User: The target is nitrogen regulatory protein P-II from Clostridia.

Target sequence: MDMNLMLIIVQENDAESLASAFKRSQIQATRIDAKGLVSSRKLNVFLVGTERTDEVLQLVSSNCKERAMEIEDQEYNGHMFVDVQKTIVIGGATIFILGEARLMKVKGGCCGD

Starting binder: MSASERLREYLEALARAVEQGDEAQAIRQMKKLIQFALSEFFGDPFEVEIDPDSPTAEDILEALRAIA

This is the structural model for those sequences.
């Protein structure tokens, strides 16, 4: 059974859903905030060290899919702002599976693997 | 230096810090690793704030110790 260190990057919109899913499955995950210095994009990074890699991947897939979302917005029609409904695409996740984590489990071995 | 080689250096530095019990260095290396990974994938420099005295830092250390 191999431990993997995973970095899971999601939009803020999905972070609470994913955190709740990890909690319900008793998967320890650490949530770290990240902000783009140029884009001001806000992302959440989940750090997960686990033997249950396939379960983590399924939870991410289930909670962080790209999907359409309807929102209400305002558009200027030349005279006044009017409420409109439009569809945007949200979600998605980027996952790094850091293979070096399996090497860190070898106690008593050479440093730096 | 290529992105793959740089990432490997961050991972090796992280592993060394965890094995040595150097908590401050482990947090610094984890921060650098995350910032590097985000900048390479998203093409934008990212800032990650991990206060070494925070509950977040302690959680990171617990996770790293669990896989070591």
């Amino acid at each position: 059974m191999d431990m993997n260190l995973m970095l899971i990057i999601v939009q803020e919109n999905d972070a609470e859903s994913l955190a709740s899913a990890f909690k319900r499955s008793q998967i320890q995950a650490t949530r770290i905030d990240a902000k783009g210095l140029v884009s001001s994009r806000k992302l959440n990074v989940f750090l997960v060290g686990t033997e249950r890699t396939d379960e983590v991947l399924q939870l991410v897939s289930s909670n962080c899919k790209e999907r359409a979302m309807e929102i209400e917005d305002q558009e200027y029609n030349g005279h006044m702002f009017v409420d409109v409904q439009k569809t945007i695409v949200i979600g998605g996740a980027t996952i790094f599976i850091l293979g070096e984590a399996r090497l860190m489990k070898v106690k008593g071995g050479c440093c730096g693997d | 230096m290529s992105a793959s080689e740089r990432l490997r250096e961050y991972l090796e530095a992280l592993a060394r810090a965890v094995e040595q019990g150097d908590e401050a260095q482990a947090i610094r290396q984890m921060k650098k690793l995350i910032q590097f990974a985000l900048s390479e994938f998203f093409g934008d420099p990212f800032e990650v704030e991990i206060d070494p005295d925070s509950p977040t830092a302690e959680d990171i250390l617990e996770a790293l110790r669990a896989i070591a």

Expert: All structures and binding changes here are computed predictions, unconfirmed by measurement.

User: The first trial makes L38I, P45V and I50T in the starting binder, our initial template. Leu38 touches target Ile9 and Val45, Pro45 target Leu37 and Val38, and Ile50 target Ile32. Does affinity improve?

Expert: No, predicted affinity drops sharply. Ile38 keeps its partners, but binder Val45 loses target Val38 and Thr50 makes no steady contact. Poorer nonpolar packing may explain it, though no edit is isolated.

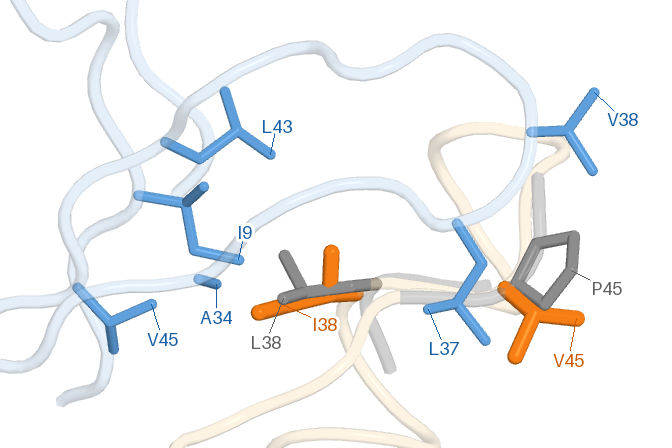
P45V and L38I, old side chains gray and new orange, with target Ile9, Leu37, Val38 and Val45 in blue. Only one of the repeated predictions is pictured each time, with dashes for its possible hydrogen bonds; the text follows the consensus of the predictions, so the two can differ.

User: Do L38F and F41W reduce the binder's hold? Leu38 touches target Ile9 and Val45, and Phe41 target Thr94 and Phe96.

Expert: Yes, the modelled hold is greatly reduced, and no reliable pose emerges. The larger side chains may crowd this surface.

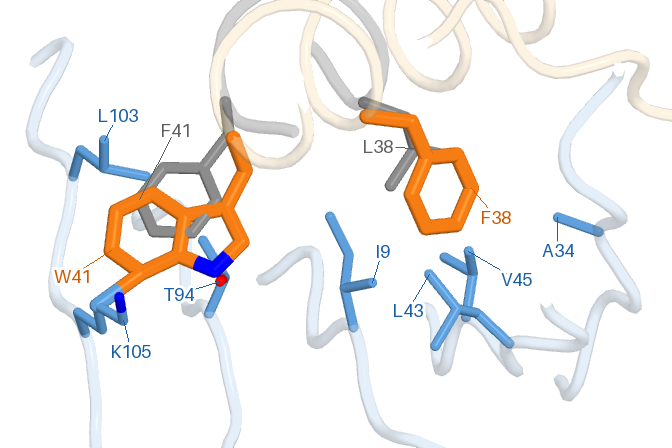
L38F and F41W near target Ile9, Val45 and Thr94.

User: Binder Asp44 hydrogen-bonds to target Val38 and Ser39, while Phe46 covers target Ala34 through Gly36 and Leu43. What should D44N with F46S do?

Expert: They are expected to diminish binding greatly. The binder's placement becomes uncertain, plausibly from losing a charged hydrogen-bond acceptor and a packed ring together.

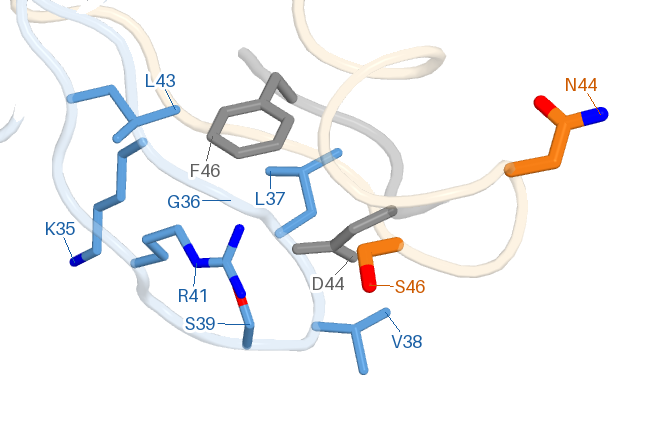
F46S and D44N overlaid on the template's pose, near target Gly36, Ser39 and Leu43.

User: Is the R8A, L11F, E19R version a better binder than the template? Of these positions, only Leu11 steadily touches the target, at Leu98.

Expert: No, they are predicted to be on par. Phe11 also reaches target Leu5, with no evident benefit, and the other two still lack steady contacts.

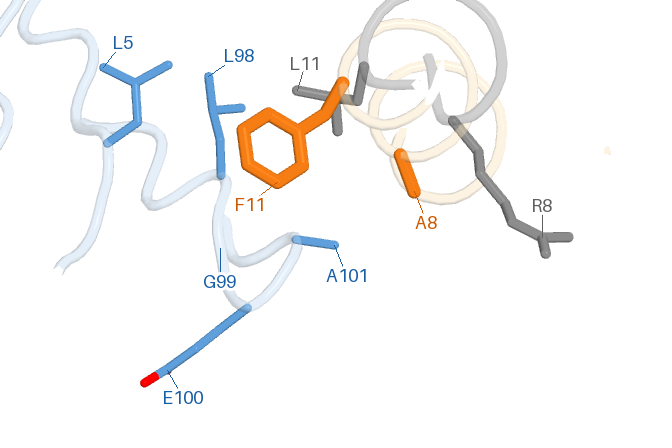
L11F and R8A with target Leu5 and Leu98.

User: Do E19V, F46H and E47N leave binding unchanged? Glu19 has no steady partner, Phe46 covers target Ala34 through Gly36, and Glu47 touches target Leu37 and pairs backbones with target Lys35.

Expert: No, computed binding goes far down, with no dependable pose. The more polar histidine may pack poorly, but its share is unknown.

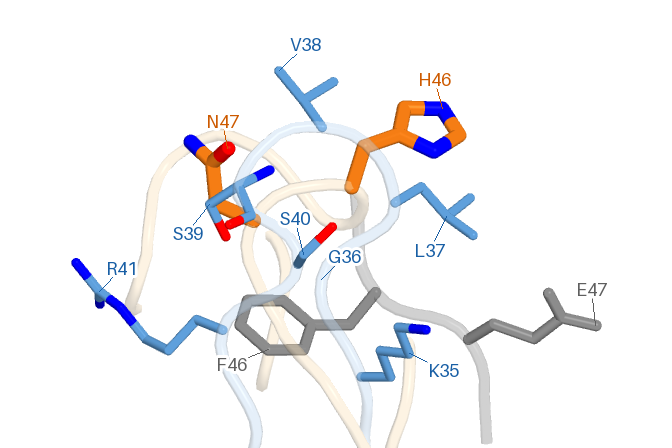
F46H and E47N overlaid on the template's pose, near target Lys35 through Leu37.

User: Will the E47I, V48I variant bind worse? Glu47 meets target Lys35 and Leu37, and Val48 target Ala34.

Expert: No, about equally in the prediction. Ile47 keeps both contacts, and Ile48 adds target Ile32. The bond to target Lys35 uses backbone atoms, which probably explains the tolerance.

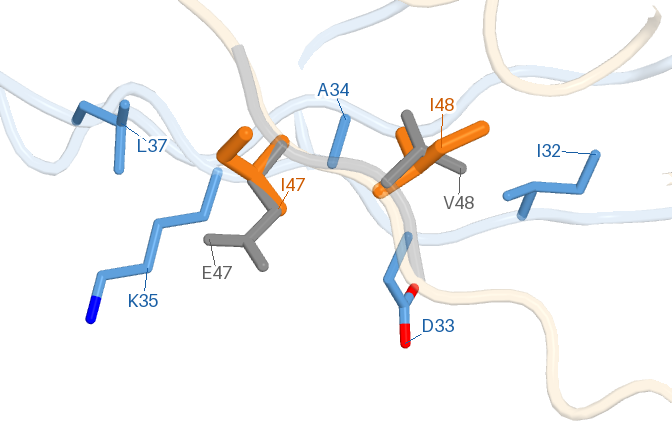
E47I and V48I near target Ile32, Ala34, Lys35 and Leu37.

User: Do I60F and A66L improve affinity? In the third helix, Ile60 rests against target Ile32 and Leu47, while Ala66 grazes target Met3.

Expert: No, predicted affinity drops. Phe60 loses target Ile32, binder Asp59 loses target Thr30, and Leu66 gains nothing. A rigid ring may fit here less well than a branched chain.

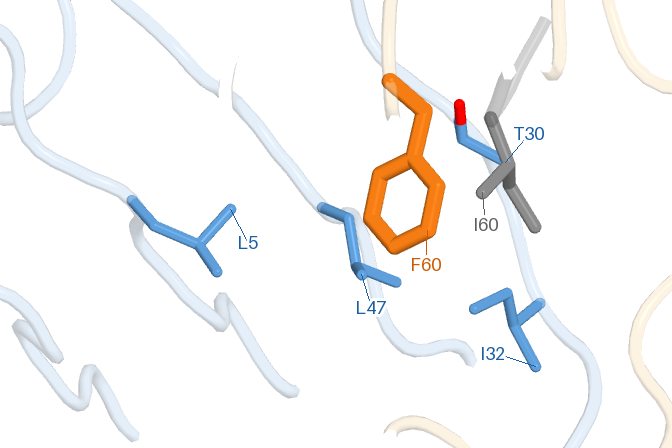
I60F near target Thr30, Ile32 and Leu47.

User: Do E47F and I50F loosen the hold? Glu47 meets target Lys35 and Leu37, and Ile50 target Ile32.

Expert: No, the modelled hold is essentially unaffected. Both phenylalanines keep those partners, suggesting room for bulk but little reward. The starting binder remains the template.

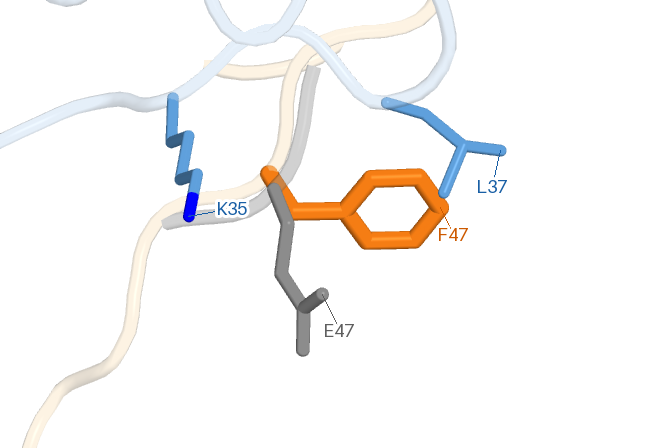
E47F beside target Lys35 and Leu37.

User: What is expected from D44E with I67V? Loop residue Asp44 hydrogen-bonds to target Val38 and Ser39, and Ile67 touches target Met3, Leu5 and Gly49.

Expert: They are expected to enhance binding, and this becomes the template. Glu44 keeps those bonds, adds one to target Leu37's backbone, and lies against target Gly36. Val67 loses target Met3, while binder Glu49 gains a backbone bond with target Asp33. Glutamate's longer reach probably suits the target loop, although the edits are not separated.

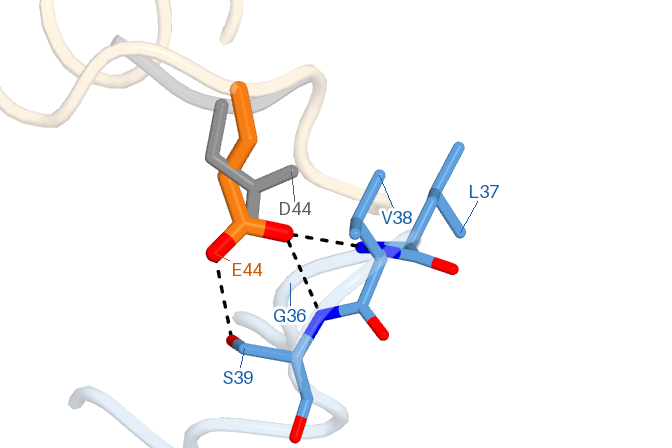
D44E beside target Gly36 through Ser39.

User: Is the P45E, F46G, A63G version better than this template? Pro45 pairs backbones with target Leu37, Phe46 covers target Ala34 through Gly36, and Ala63 grazes target Leu47 and Gly49.

Expert: No, it is predicted to be far poorer and cannot be placed reliably. Glycines remove packing and add flexibility, possibly unsettling both strand and helix.

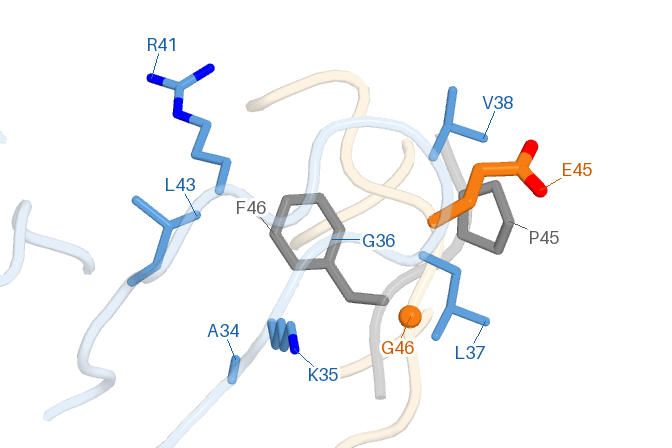
F46G and P45E overlaid on the template's pose, near target Ala34 through Val38.

User: Do L7E and F41W leave binding unchanged? Binder Leu7 brushes target Phe96 and Leu98, and Phe41 now touches target Thr94, Leu103 and Lys105.

Expert: No, computed binding goes down. Glu7 hydrogen-bonds to target Gly99's backbone, but Trp41 trades the old partners for target Phe96. Tryptophan may be too large, as its earlier trial also suggests.

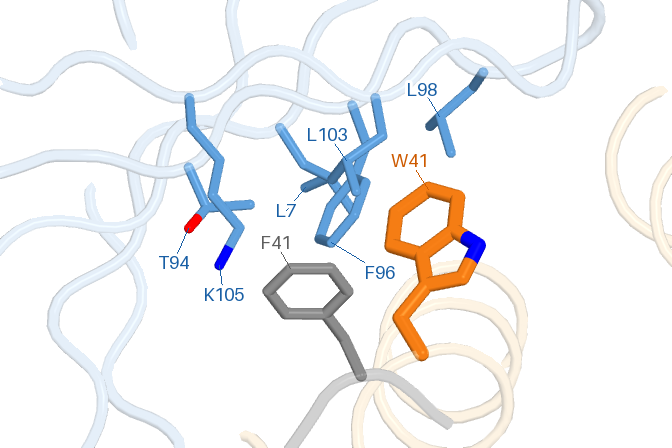
F41W near target Thr94, Phe96 and Leu103.

User: Will the E47D, I60T, V67A variant bind worse? Glu47 touches target Leu37, Ile60 target Ile32 and Leu47, and Val67 target Leu5 and Gly49.

Expert: Yes, worse by prediction. Asp47 keeps only its backbone bond, Thr60 loses target Ile32, and Ala67 scarcely reaches the target. The smaller side chains probably cover less hydrophobic surface.

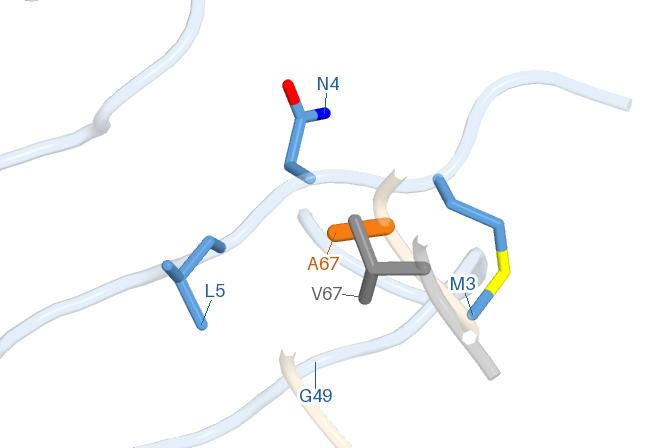
V67A near target Met3, Leu5 and Gly49.

User: Do L38S, E44K and E47V improve affinity? Leu38 touches target Ile9 and Val45, Glu44 bonds to target Leu37 through Ser39, and Glu47 meets target Lys35 and Leu37.

Expert: No, predicted affinity drops steeply, leaving no trustworthy pose. Lysine's side chain cannot accept the loop's hydrogen bonds and serine offers little nonpolar surface, so either could contribute.

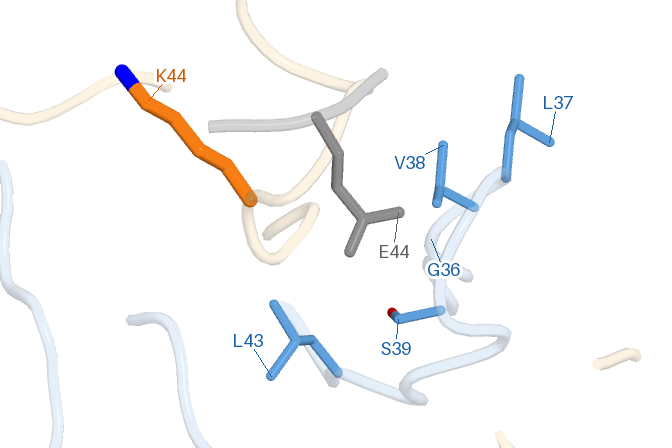
E44K overlaid on the template's pose, near target Gly36 through Ser39.

User: Do L11I and E44N reduce the hold? Leu11 touches target Leu98, and Glu44 bonds to that same target loop.

Expert: Yes, the modelled hold is much reduced. Ile11 adds target Met104, but Asn44 merely brushes target Ser39. Losing the loop's hydrogen bonds is the likelier cause.

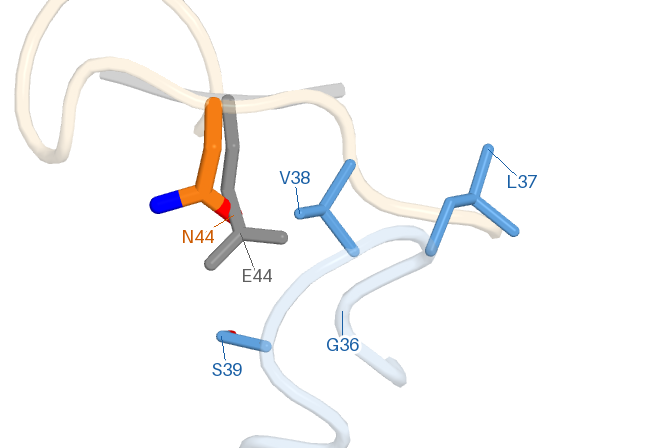
E44N beside target Gly36 through Ser39.

User: What should E44Q, V48L and E49K do? Glu44 bonds to the loop, Val48 grazes target Ile32 through Ala34, and Glu49 pairs backbones with the like-charged target Asp33.

Expert: They are expected to diminish binding. Yet Gln44 keeps the hydrogen bonds, Leu48 meets target Ile32 and Ala34, and Lys49 removes the like-charge pairing. These contacts do not explain the decline, though neutral glutamine may form weaker bonds.

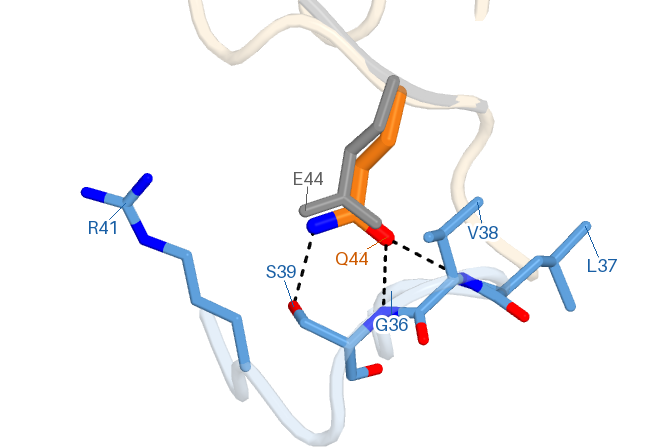
E44Q near target Gly36 through Ser39, with the template overlaid on the new pose.

User: Is the S4T, A63V version better than the template? Ser4 has no steady contact, and Ala63 grazes target Leu47 and Gly49.

Expert: Yes, it is the better binder by prediction and becomes the template. Val63 settles against target Leu47 while Thr4 stays unengaged, so filling a small hydrophobic gap is the likelier reason.

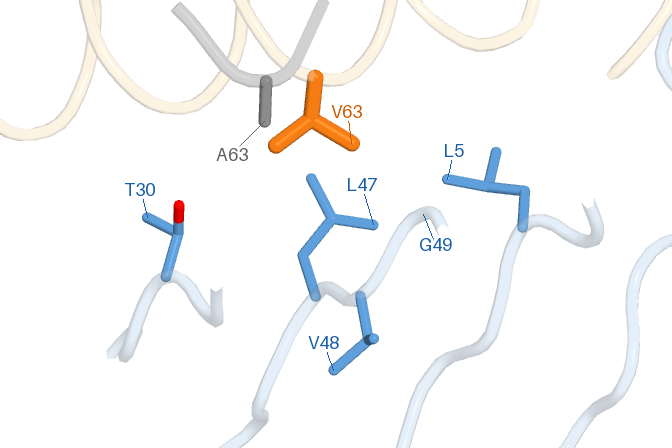
A63V near target Leu5, Leu47 and Gly49.

User: Do F46Y, I50L and A66R leave binding unchanged? Phe46 covers target Ala34 through Gly36, Arg41 and Leu43; Ile50 touches target Ile32; Ala66 grazes target Met3.

Expert: No, computed binding goes up, and the edits are kept. Tyr46 retains those partners except Arg41, and Leu50 disengages. Arg66 lies against target Met3 and hydrogen-bonds to target Gln28 and the backbone of target Gly49. Those bonds may drive the gain, though no variant isolates them.

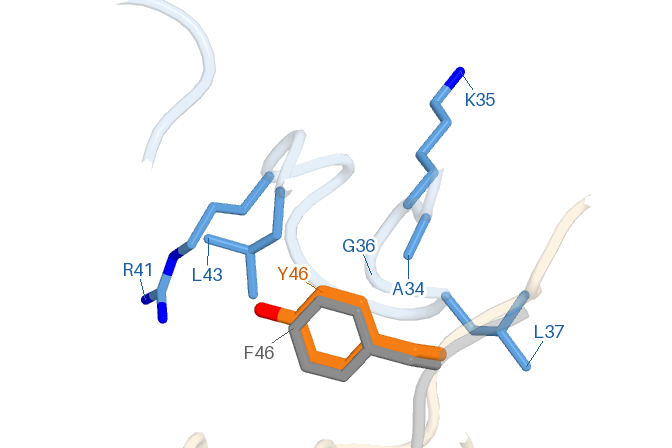
F46Y near target Ala34 through Gly36 and Leu43.

User: Which design is best overall?

Expert: The one carrying S4T, D44E, F46Y, I50L, A63V, A66R and I67V, predicted to bind far better than the start: MSATERLREYLEALARAVEQGDEAQAIRQMKKLIQFALSEFFGEPYEVELDPDSPTAEDILEVLRRVA

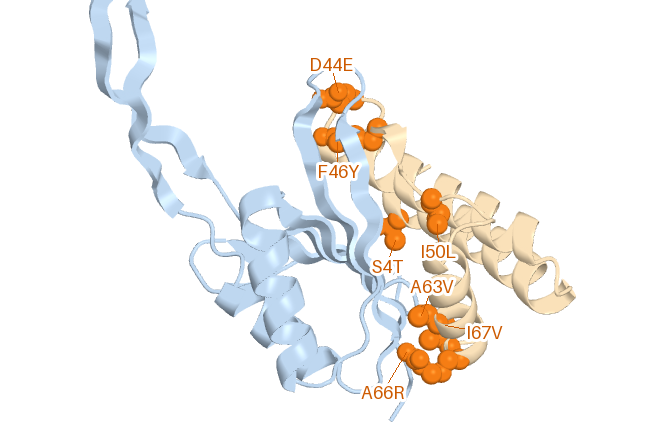
The final complex, target pale blue and binder pale orange, with changed side chains as orange spheres.

User: What does this target want from a binder?

Expert: The predictions favor well-fitted hydrophobic cover over its strands. Binder Ile34, Leu38, Phe41 and Phe42 cover target Leu7, Ile9, Val45 and Phe96, while branched binder Ile60, Val63 and Val67 cover target Ile32, Leu47 and Leu5.

They also favor an acid at binder position 44, preferably glutamate, to accept the target loop's hydrogen bonds, phenylalanine or tyrosine at 46, and a long donor such as arginine at 66. Binder positions 45, 47 and 49 pair with the target through their backbones, and 47 tolerates isoleucine or phenylalanine.

Because edits come in groups, individual warnings are inferences. The predictions disfavor binders with amides or lysine at 44, glycine, serine or histidine at 46, tryptophan at 41, alanine at 67, or the replacements tried for Leu38 and Ile60.